A glutamine on one of the target's helices sits in the middle of this site, with a glutamate beside it and an arginine one turn away. The target is an OmpA-like domain-containing protein from Kribbella, possibly a single domain of it, and the binder is an antibody Fv. All structures and outcomes here are computed, and none has been tested experimentally.

Target: MHREKNAVRVVFTEGVFATGTDLSPAGERALAALGERLPGLQATITVTGYSVVVPGGTNSGGSRTALLRARVATQELSTASGLPLTAFTMQSGDQAHPPYRTDAQNRTVTVTLTPAATR

Starting design: VH: QVQLPESGPRLVKPSETLSLTCSVSGESISSSRYAWTWIRQHPGKGLEWIGNIYYSGSTDYSPSLKTRLTISIDTSKNQFYLRLNSATAADTAVYYCARARAYRARGSYSGQRITVWGQGTTVTVSS VL: DIVMTQSPLSLPVTPGEPASISCRSSQSLVHSNGFIYLDWYLQKPGQSPQLLIYLADIQFSGVPDRFSGSGSGTYFTLKISRVEAEDVGVYYCMQGLQLPLTFGQGTKVEIK

Computed backbone of the complex, before any changes:
Amino acid sequence: MHREKNAVRVVFTEGVFATGTDLSPAGERALAALGERLPGLQATITVTGYSVVVPGGTNSGGSRTALLRARVATQELSTASGLPLTAFTMQSGDQAHPPYRTDAQNRTVTVTLTPAATR
Amino acid sequence: QVQLPESGPRLVKPSETLSLTCSVSGESISSSRYAWTWIRQHPGKGLEWIGNIYYSGSTDYSPSLKTRLTISIDTSKNQFYLRLNSATAADTAVYYCARARAYRARGSYSGQRITVWGQGTTVTVSS
Amino acid sequence: DIVMTQSPLSLPVTPGEPASISCRSSQSLVHSNGFIYLDWYLQKPGQSPQLLIYLADIQFSGVPDRFSGSGSGTYFTLKISRVEAEDVGVYYCMQGLQLPLTFGQGTKVEIK
């Protein structure tokens, strides 16, 4: 059973972090707005964080930042939605294939809403 | 970027009112989910949370200071204020204003963290 | 009020060596929403406190990778993997779970 057509991926085209794991004011507002729409959805909520792979380095530092970004965004989503932390799956994204070209845009997360599976 | 300078008299006589102003620059005091916060640091001791105010005017006060304490806000001036009545020598401290990210779930308190600190101002309560 | 207790209160260090500071709370800092409201601050000499770590293990923006936080429930640790001279100052843990916010006594880190 293939479920990819049912998933909705929410992206934030201007990024949501100013630096590191520090949310920008616009990023905070965007995450809160999304969070307010989450109650009542019958979906798995996956928060994927991103960072930039540095030249000559490993992905471990970038992967750590990506996962921390997912956790920071999840706190905003959890607060705005009233959903507990256990309602969210948090992960780091592929650091070799960031979603955007610029570092500023890649200071971000994506939120994937996957409806409950059917047989 | 965001700065929170404190101002007010540095010497206060016992029984008088300790009054301080925090001037918020670099962002609007009325546009965010922040608790505008007062914290003090006693000589040779650690940090003590005094209380906070939201842009709506709603306040939270430390129980130990609540009977003497007023925190107020003026959104048109982008400022918030501390008033501590009946000062004693025990109120001698460095006073910080601060910005705390405050979380509420369904109207209930759901945590805070302090994200920005002012530079601090020393207030001495002495004859 | 939640009582926060730090150990040690004084920590002389040699540059390049690891350092560890513990913090214990009188009750669990895990909120029913699952988040852990334990933060670490550093007050460098002559400066205001600055946020280092929040939610037990999240590095604040601009904080070097040598700083890490861990712990849950009532016991927490801040580690500095390789101390540098700029790391001197007083480290505070703070709980953000309940008002009033409460701090540990501080740990003074200084170079031997």
């Amino acid at each position: 059973m293939h479920r990819e057509k049912n998933a909705v991926r929410v992206v934030f085209t201007e990024g949501v972090f100013a630096t590191g794991t520090d949310l920008s004011p616009a990023g905070e507002r965007a995450l809160a707005a999304l969070g307010e729409r989450l109650p009542g959805l019958q979906a798995t909520i996956t928060v994927t964080g991103y960072s930039v792979v540095v030249p000559g380095g490993t992905n471990s530092g970038g992967s750590r930042t990506a996962l921390l970004r997912a956790r920071v965004a999840t706190q905003e989503l959890s607060t705005a939605s009233g959903l507990p932390l256990t309602a969210f799956t948090m992960q780091s994204g592929d650091q070799a294939h960031p979603p955007y070209r610029t570092d500023a845009q890649n200071r971000t997360v994506t939120v994937t809403l996957t409806p409950a599976a059917t047989r | 970027q965001v700065q929170l300078p404190e101002s007010g008299p540095r010497l206060v006589k016992p029984s008088e009112t300790l009054s301080l102003t925090c001037s918020v620059s670099g962002e609007s005091i009325s546009s965010s989910r922040y608790a505008w916060t007062w914290i003090r640091q006693h000589p040779g001791k650690g940090l003590e949370w005094i209380g906070n105010i939201y842009y709506s005017g709603s306040t939270d006060y430390s129980p130990s200071l609540k009977t003497r304490l007023t925190i107020s806000i003026d959104t048109s001036k982008n400022q918030f204020y501390l008033r501590l009545n009946s000062a004693t020598a025990a109120d001698t401290a460095v006073y910080y204003c601060a910005r705390a990210r405050a979380y509420r779930a369904r109207g209930s308190y759901s945590g805070q963290r302090i994200t920005v600190w002012g530079q601090g101002t020393t207030v001495t309560v002495s004859s | 009020d939640i009582v926060m207790t730090q150990s040690p209160l004084s920590l002389p260090v040699t540059p390049g060596e690891p350092a560890s500071i513990s913090c214990r709370s009188s009750q669990s800092l895990v909120h029913s929403n699952g988040f852990i409201y334990l933060d670490w601050y550093l007050q460098k000499p002559g400066q205001s406190p600055q946020l280092l770590i929040y939610l037990a293990d999240i590095q604040f923006s601009g904080v070097p990778d040598r700083f890490s936080g861990s712990g849950s429930g009532t016991y927490f640790t801040l580690k500095i993997s390789r101390v540098e001279a700029e790391d001197v100052g007083v480290y505070y843990c703070m709980q953000g779970l309940q008002l009033p916010l409460t701090f540990g006594q501080g740990t003074k880190v200084e170079i031997k």

Numbering is sequential along each chain. Binder residues are marked heavy-chain or light-chain, and unmarked residues in contacts belong to the target. Each design is made from and compared with the incumbent, the best so far.

Do heavy-chain Ser32Asp, Tyr103Phe and Ala105Gly strengthen predicted binding?

Prediction: Yes, and this design becomes the incumbent. In CDR-H3, heavy-chain Phe103 gives up the tyrosine's hydrogen bonds to Gln75 and Glu76 but still packs against Gln75 and Thr79. The other mutated residues make little or no contact. Heavy-chain Tyr34 gains a hydrogen bond to Glu28, and heavy-chain Arg106 reaches the backbone of Glu36 and Ala80. No single mutation can be credited.

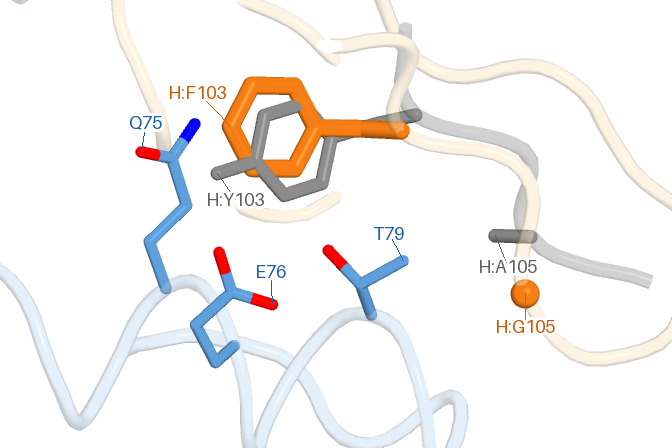
Heavy-chain Tyr103Phe and Ala105Gly near Gln75, Glu76 and Thr79, with old side chains gray, new ones orange and target residues blue. Dashes in these pictures mark polar contacts in a single prediction; a bond that most other predictions lack is treated as absent in the text.

Suppose light-chain Gln59Pro is swapped in. Would that be a predicted upgrade?

Prediction: Yes, an upgrade, and it is carried forward. This CDR-L2 residue trades a hydrogen bond to Arg64 for packing against Leu68. Proline's nonpolar ring plausibly suits the leucine and may also steady the loop.

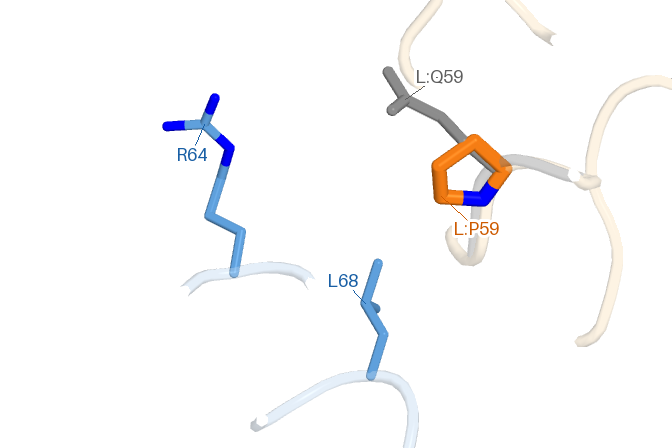
Light-chain Gln59Pro with Arg64 and Leu68.

Does heavy-chain Ser31Asn hurt predicted binding?

Prediction: No, it is essentially unchanged, and the incumbent stays. Neither small polar residue makes lasting contact from this CDR-H1 position.

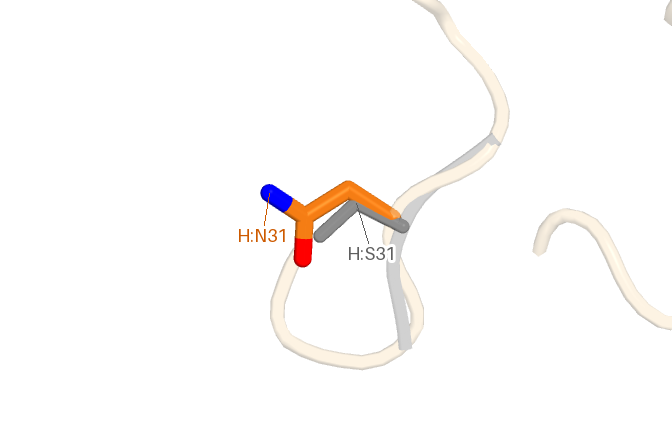
Heavy-chain Ser31Asn, with no target residue close enough to draw.

Do heavy-chain Arg106Ser and light-chain Ile58Phe and Gly96Ser impair predicted binding?

Prediction: Yes, it is impaired. Serine loses the CDR-H3 arginine's hydrogen bonds to the backbone of Glu36, Ala80 and Ser81, probably for lack of reach. In CDR-L2, phenylalanine keeps the isoleucine's contact with Arg71 but loses Leu68 and Val72. Light-chain position 96 stays out of contact. Either loss could be responsible.

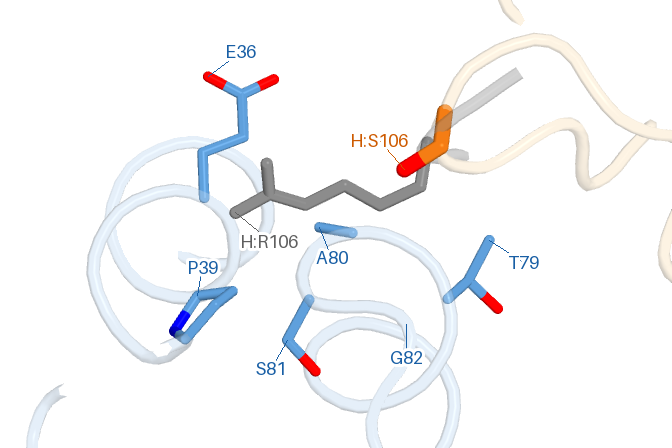
Heavy-chain Arg106Ser with Glu36, Pro39 and Thr79 through Gly82.

Is predicted binding preserved, improved or reduced following light-chain Asn33Ser?

Prediction: Preserved, so the incumbent stands. This CDR-L1 residue bonds to Leu85 backbone to backbone, which serine does just as asparagine does.

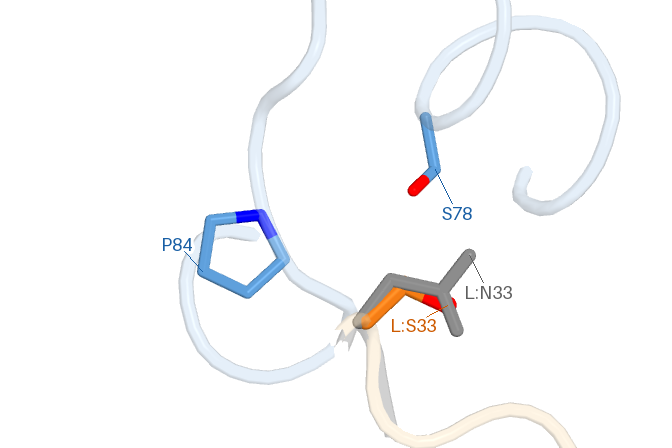
Light-chain Asn33Ser near Ser78 and Pro84.

Do heavy-chain Arg106Trp and light-chain Phe35Ser and Ser61Arg tend to improve or spoil predicted binding?

Prediction: They spoil it badly. Tryptophan still packs on Pro39 and Ser81 but bonds only to Ala80's backbone. In CDR-L1, serine merely grazes the patch of Thr74, Gln75, Ser78 and Leu85 that phenylalanine covers. The new CDR-L2 arginine forms a salt bridge with Asp22, yet the design falls behind. Losing the phenyl ring is a plausible cause, though it is not isolated.

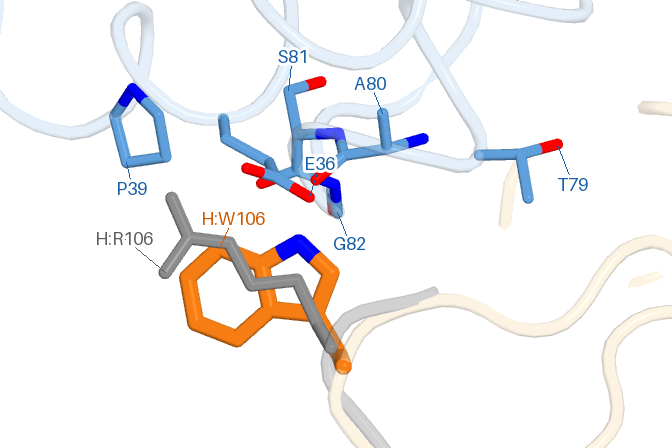
Heavy-chain Arg106Trp with Glu36, Pro39 and Thr79 through Gly82.

Does light-chain Gly34Ile strengthen predicted binding?

Prediction: No, binding gets much weaker. Isoleucine packs against Leu85, which glycine only brushes, so the contacts do not explain the drop. CDR-L1 may need a backbone shape that glycine adopts more easily.

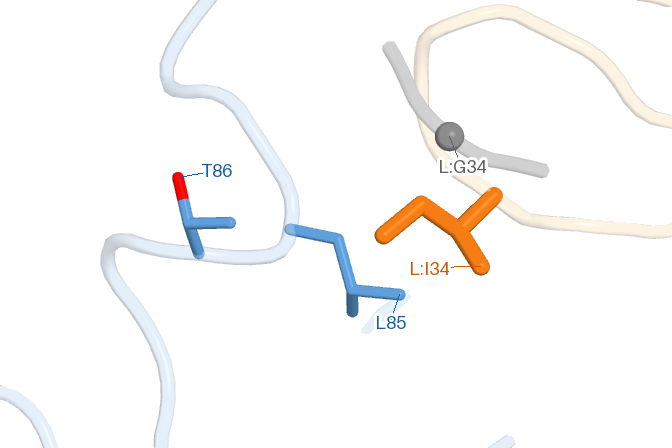
Light-chain Gly34Ile beside Leu85 and Thr86.

Suppose heavy-chain Phe103Leu and light-chain Asn33Lys and Tyr54Pro go in together. Would that be a predicted upgrade?

Prediction: No, a severe downgrade. The original residues contact Gln75 and Thr79, Leu85, and Thr21 and Val72, respectively. The mutant cannot be placed reliably on the target, so its contacts are unknown and the blame cannot be divided.

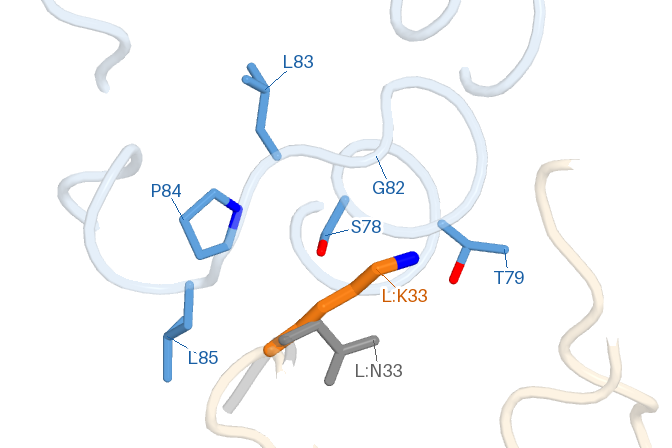
Light-chain Asn33Lys with Ser78, Thr79 and Gly82 through Leu85.

Does light-chain Phe35Tyr hurt predicted binding?

Prediction: Yes, it hurts. Tyrosine adds hydrogen bonds to the backbone of Arg71 and Gln75 but stops packing on Thr74 and Ser78. Accommodating the hydroxyl may shift the ring from a better seat.

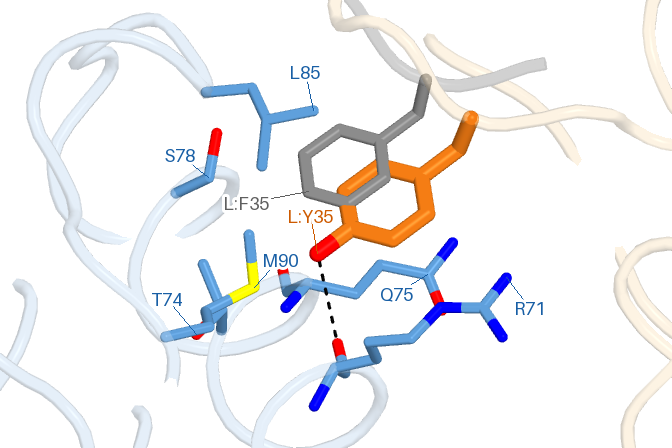
Light-chain Phe35Tyr among Arg71, Thr74, Gln75, Ser78, Leu85 and Met90.

Does heavy-chain Phe103Ile impair predicted binding?

Prediction: Yes, it is impaired. Isoleucine keeps Thr79 but loses Gln75, and light-chain Tyr37 also loses its hydrogen bond to that glutamine. A shorter, branched side chain seems unable to span the surface the ring covers.

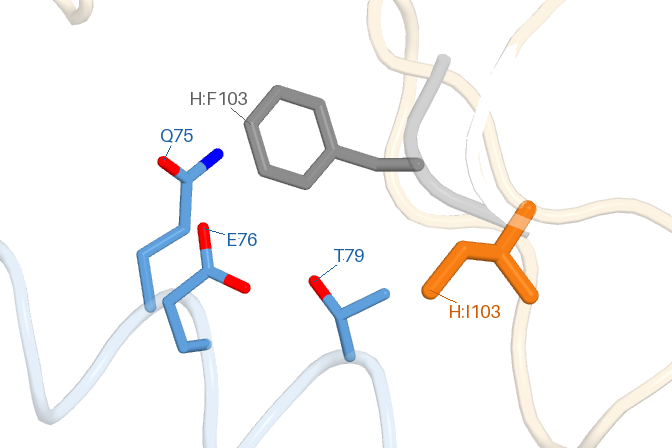
Heavy-chain Phe103Ile with Gln75, Glu76 and Thr79.

Is predicted binding preserved, improved or reduced following heavy-chain Arg104Lys?

Prediction: Preserved, and the incumbent remains. Both residues are positively charged and only skim Thr79 from CDR-H3, so little appears to depend on the choice.

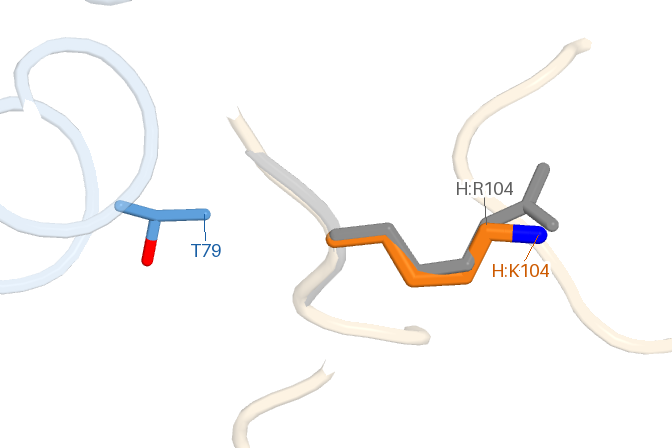
Heavy-chain Arg104Lys near Thr79.

Does light-chain Tyr54Pro alone tend to improve or spoil predicted binding?

Prediction: It tends to spoil it. The framework tyrosine hydrogen-bonds to Thr21 and packs on Val72, and proline does neither. Proline also lacks a backbone NH and may distort the strand leading into CDR-L2.

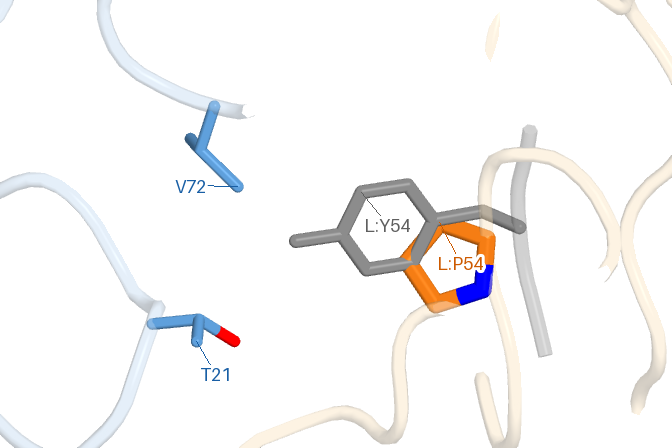
Light-chain Tyr54Pro with Thr21 and Val72.

Do light-chain Tyr37Arg, Leu55Gly and Ser61Gly strengthen predicted binding?

Prediction: No, it stays about the same, and the incumbent is kept. Arginine takes over the CDR-L1 tyrosine's hydrogen bond to Gln75. In CDR-L2, light-chain Gly55 loses the packing on Gln75, while light-chain Gly61 bonds to Asp22 through its backbone. Heavy-chain Arg113 and light-chain Tyr54 also lose their contacts, so those may be dispensable or offset here.

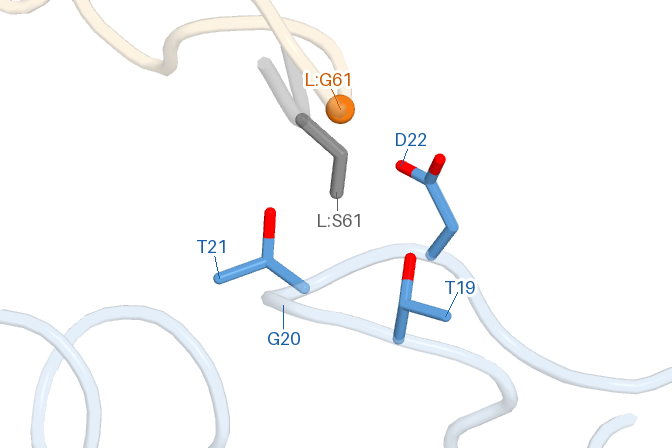
Light-chain Ser61Gly beside Thr19, Gly20, Thr21 and Asp22.

Suppose heavy-chain Arg33Gln and Arg104Lys are combined with light-chain Ser61Ile. Would that be a predicted upgrade?

Prediction: No, a downgrade. In CDR-H1, glutamine removes a charge clash with Arg29 but also the salt bridge to Glu28. Isoleucine exchanges serine's hydrogen bond to Asp22 for packing on Thr19. The lysine is neutral in effect when tried alone, so the lost polar contacts are the likelier causes.

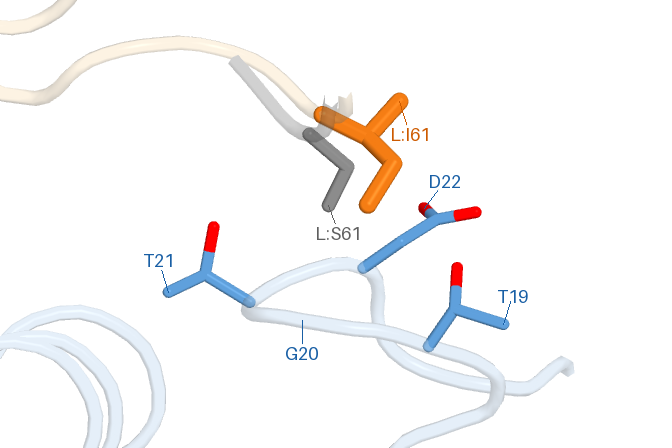
Light-chain Ser61Ile beside Thr19, Gly20, Thr21 and Asp22.

Does light-chain Tyr54Leu hurt predicted binding?

Prediction: No, it helps, and this design becomes the incumbent. Leucine gives up the hydrogen bond and only brushes Thr21 and Val72, but light-chain Ile58 now packs on Thr21 and light-chain Ser61 on Thr19. The smaller side chain may let CDR-L2 settle closer. Proline's cost here therefore probably reflects its backbone more than the missing tyrosine contacts.

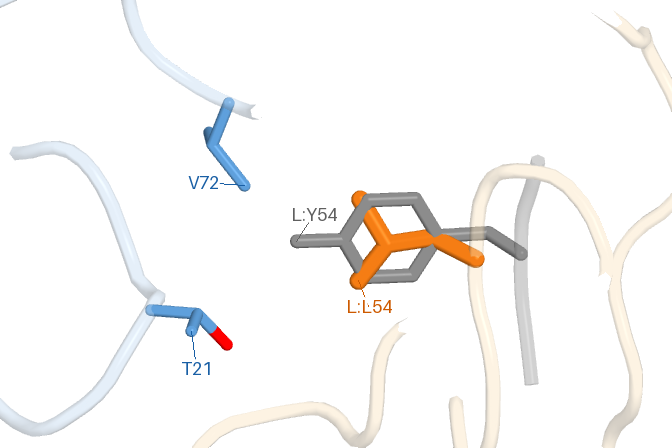
Light-chain Tyr54Leu with Thr21 and Val72.

Does heavy-chain Arg101Tyr impair predicted binding?

Prediction: Yes, severely, and no dependable bound arrangement emerges. The CDR-H3 arginine forms a salt bridge with Glu76 that uncharged tyrosine cannot, which suggests this pairing anchors the loop.

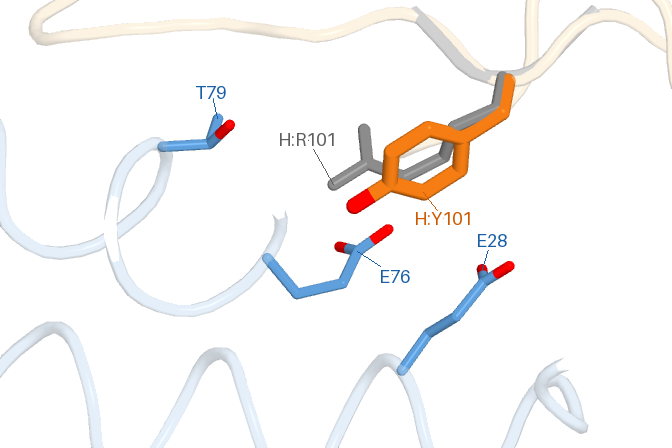
Heavy-chain Arg101Tyr laid onto the earlier design's pose, with Glu28, Glu76 and Thr79.

Is predicted binding preserved, improved or reduced following heavy-chain Phe103Leu alone?

Prediction: Greatly reduced. Leucine keeps Gln75 but loses Thr79, the reverse of isoleucine, and a new salt bridge from heavy-chain Arg101 to Glu28 does not compensate. Covering both helix residues appears to take an aromatic ring.

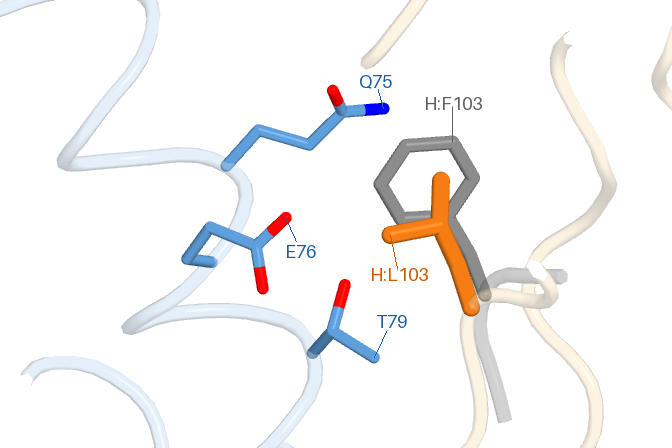
Heavy-chain Phe103Leu with Gln75, Glu76 and Thr79.

The best design carries heavy-chain Ser32Asp, Tyr103Phe and Ala105Gly with light-chain Tyr54Leu and Gln59Pro. It is predicted to bind far better than the start, with a confidently modelled interface.

Final design: VH: QVQLPESGPRLVKPSETLSLTCSVSGESISSDRYAWTWIRQHPGKGLEWIGNIYYSGSTDYSPSLKTRLTISIDTSKNQFYLRLNSATAADTAVYYCARARAFRGRGSYSGQRITVWGQGTTVTVSS VL: DIVMTQSPLSLPVTPGEPASISCRSSQSLVHSNGFIYLDWYLQKPGQSPQLLILLADIPFSGVPDRFSGSGSGTYFTLKISRVEAEDVGVYYCMQGLQLPLTFGQGTKVEIK

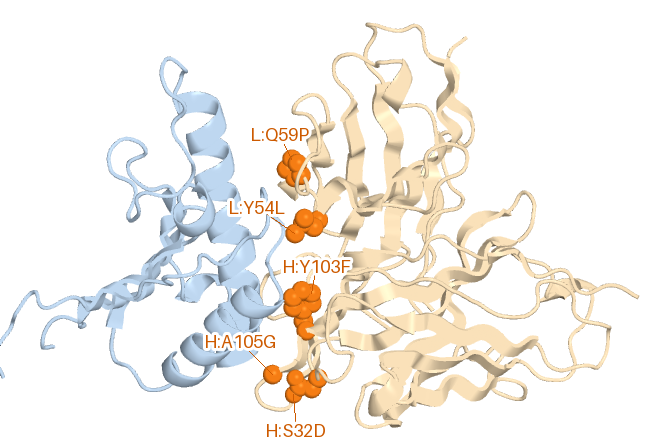
The final complex, with the target pale blue, the binder pale orange and side chains that differ from the start as orange spheres.

The predictions favor phenylalanines at heavy-chain 103 and light-chain 35, packed against the helix around Gln75, and arginine at heavy-chain 101 to pair with Glu76. They also favor light-chain Pro59 and Leu54, which seem to help CDR-L2 fit the target. With less certainty, since the evidence comes from combined mutations, they support keeping heavy-chain Arg106 for backbone hydrogen bonds, heavy-chain Arg33 near Glu28, light-chain Ile58 against Leu68 and Val72, and a small residue at light-chain 61.

Conservative swaps are tolerated at heavy-chain 31 and 104 and light-chain 33. The predictions disfavor aliphatic replacements at heavy-chain 103, tyrosine at heavy-chain 101 or light-chain 35, proline at light-chain 54, and isoleucine in place of light-chain Gly34.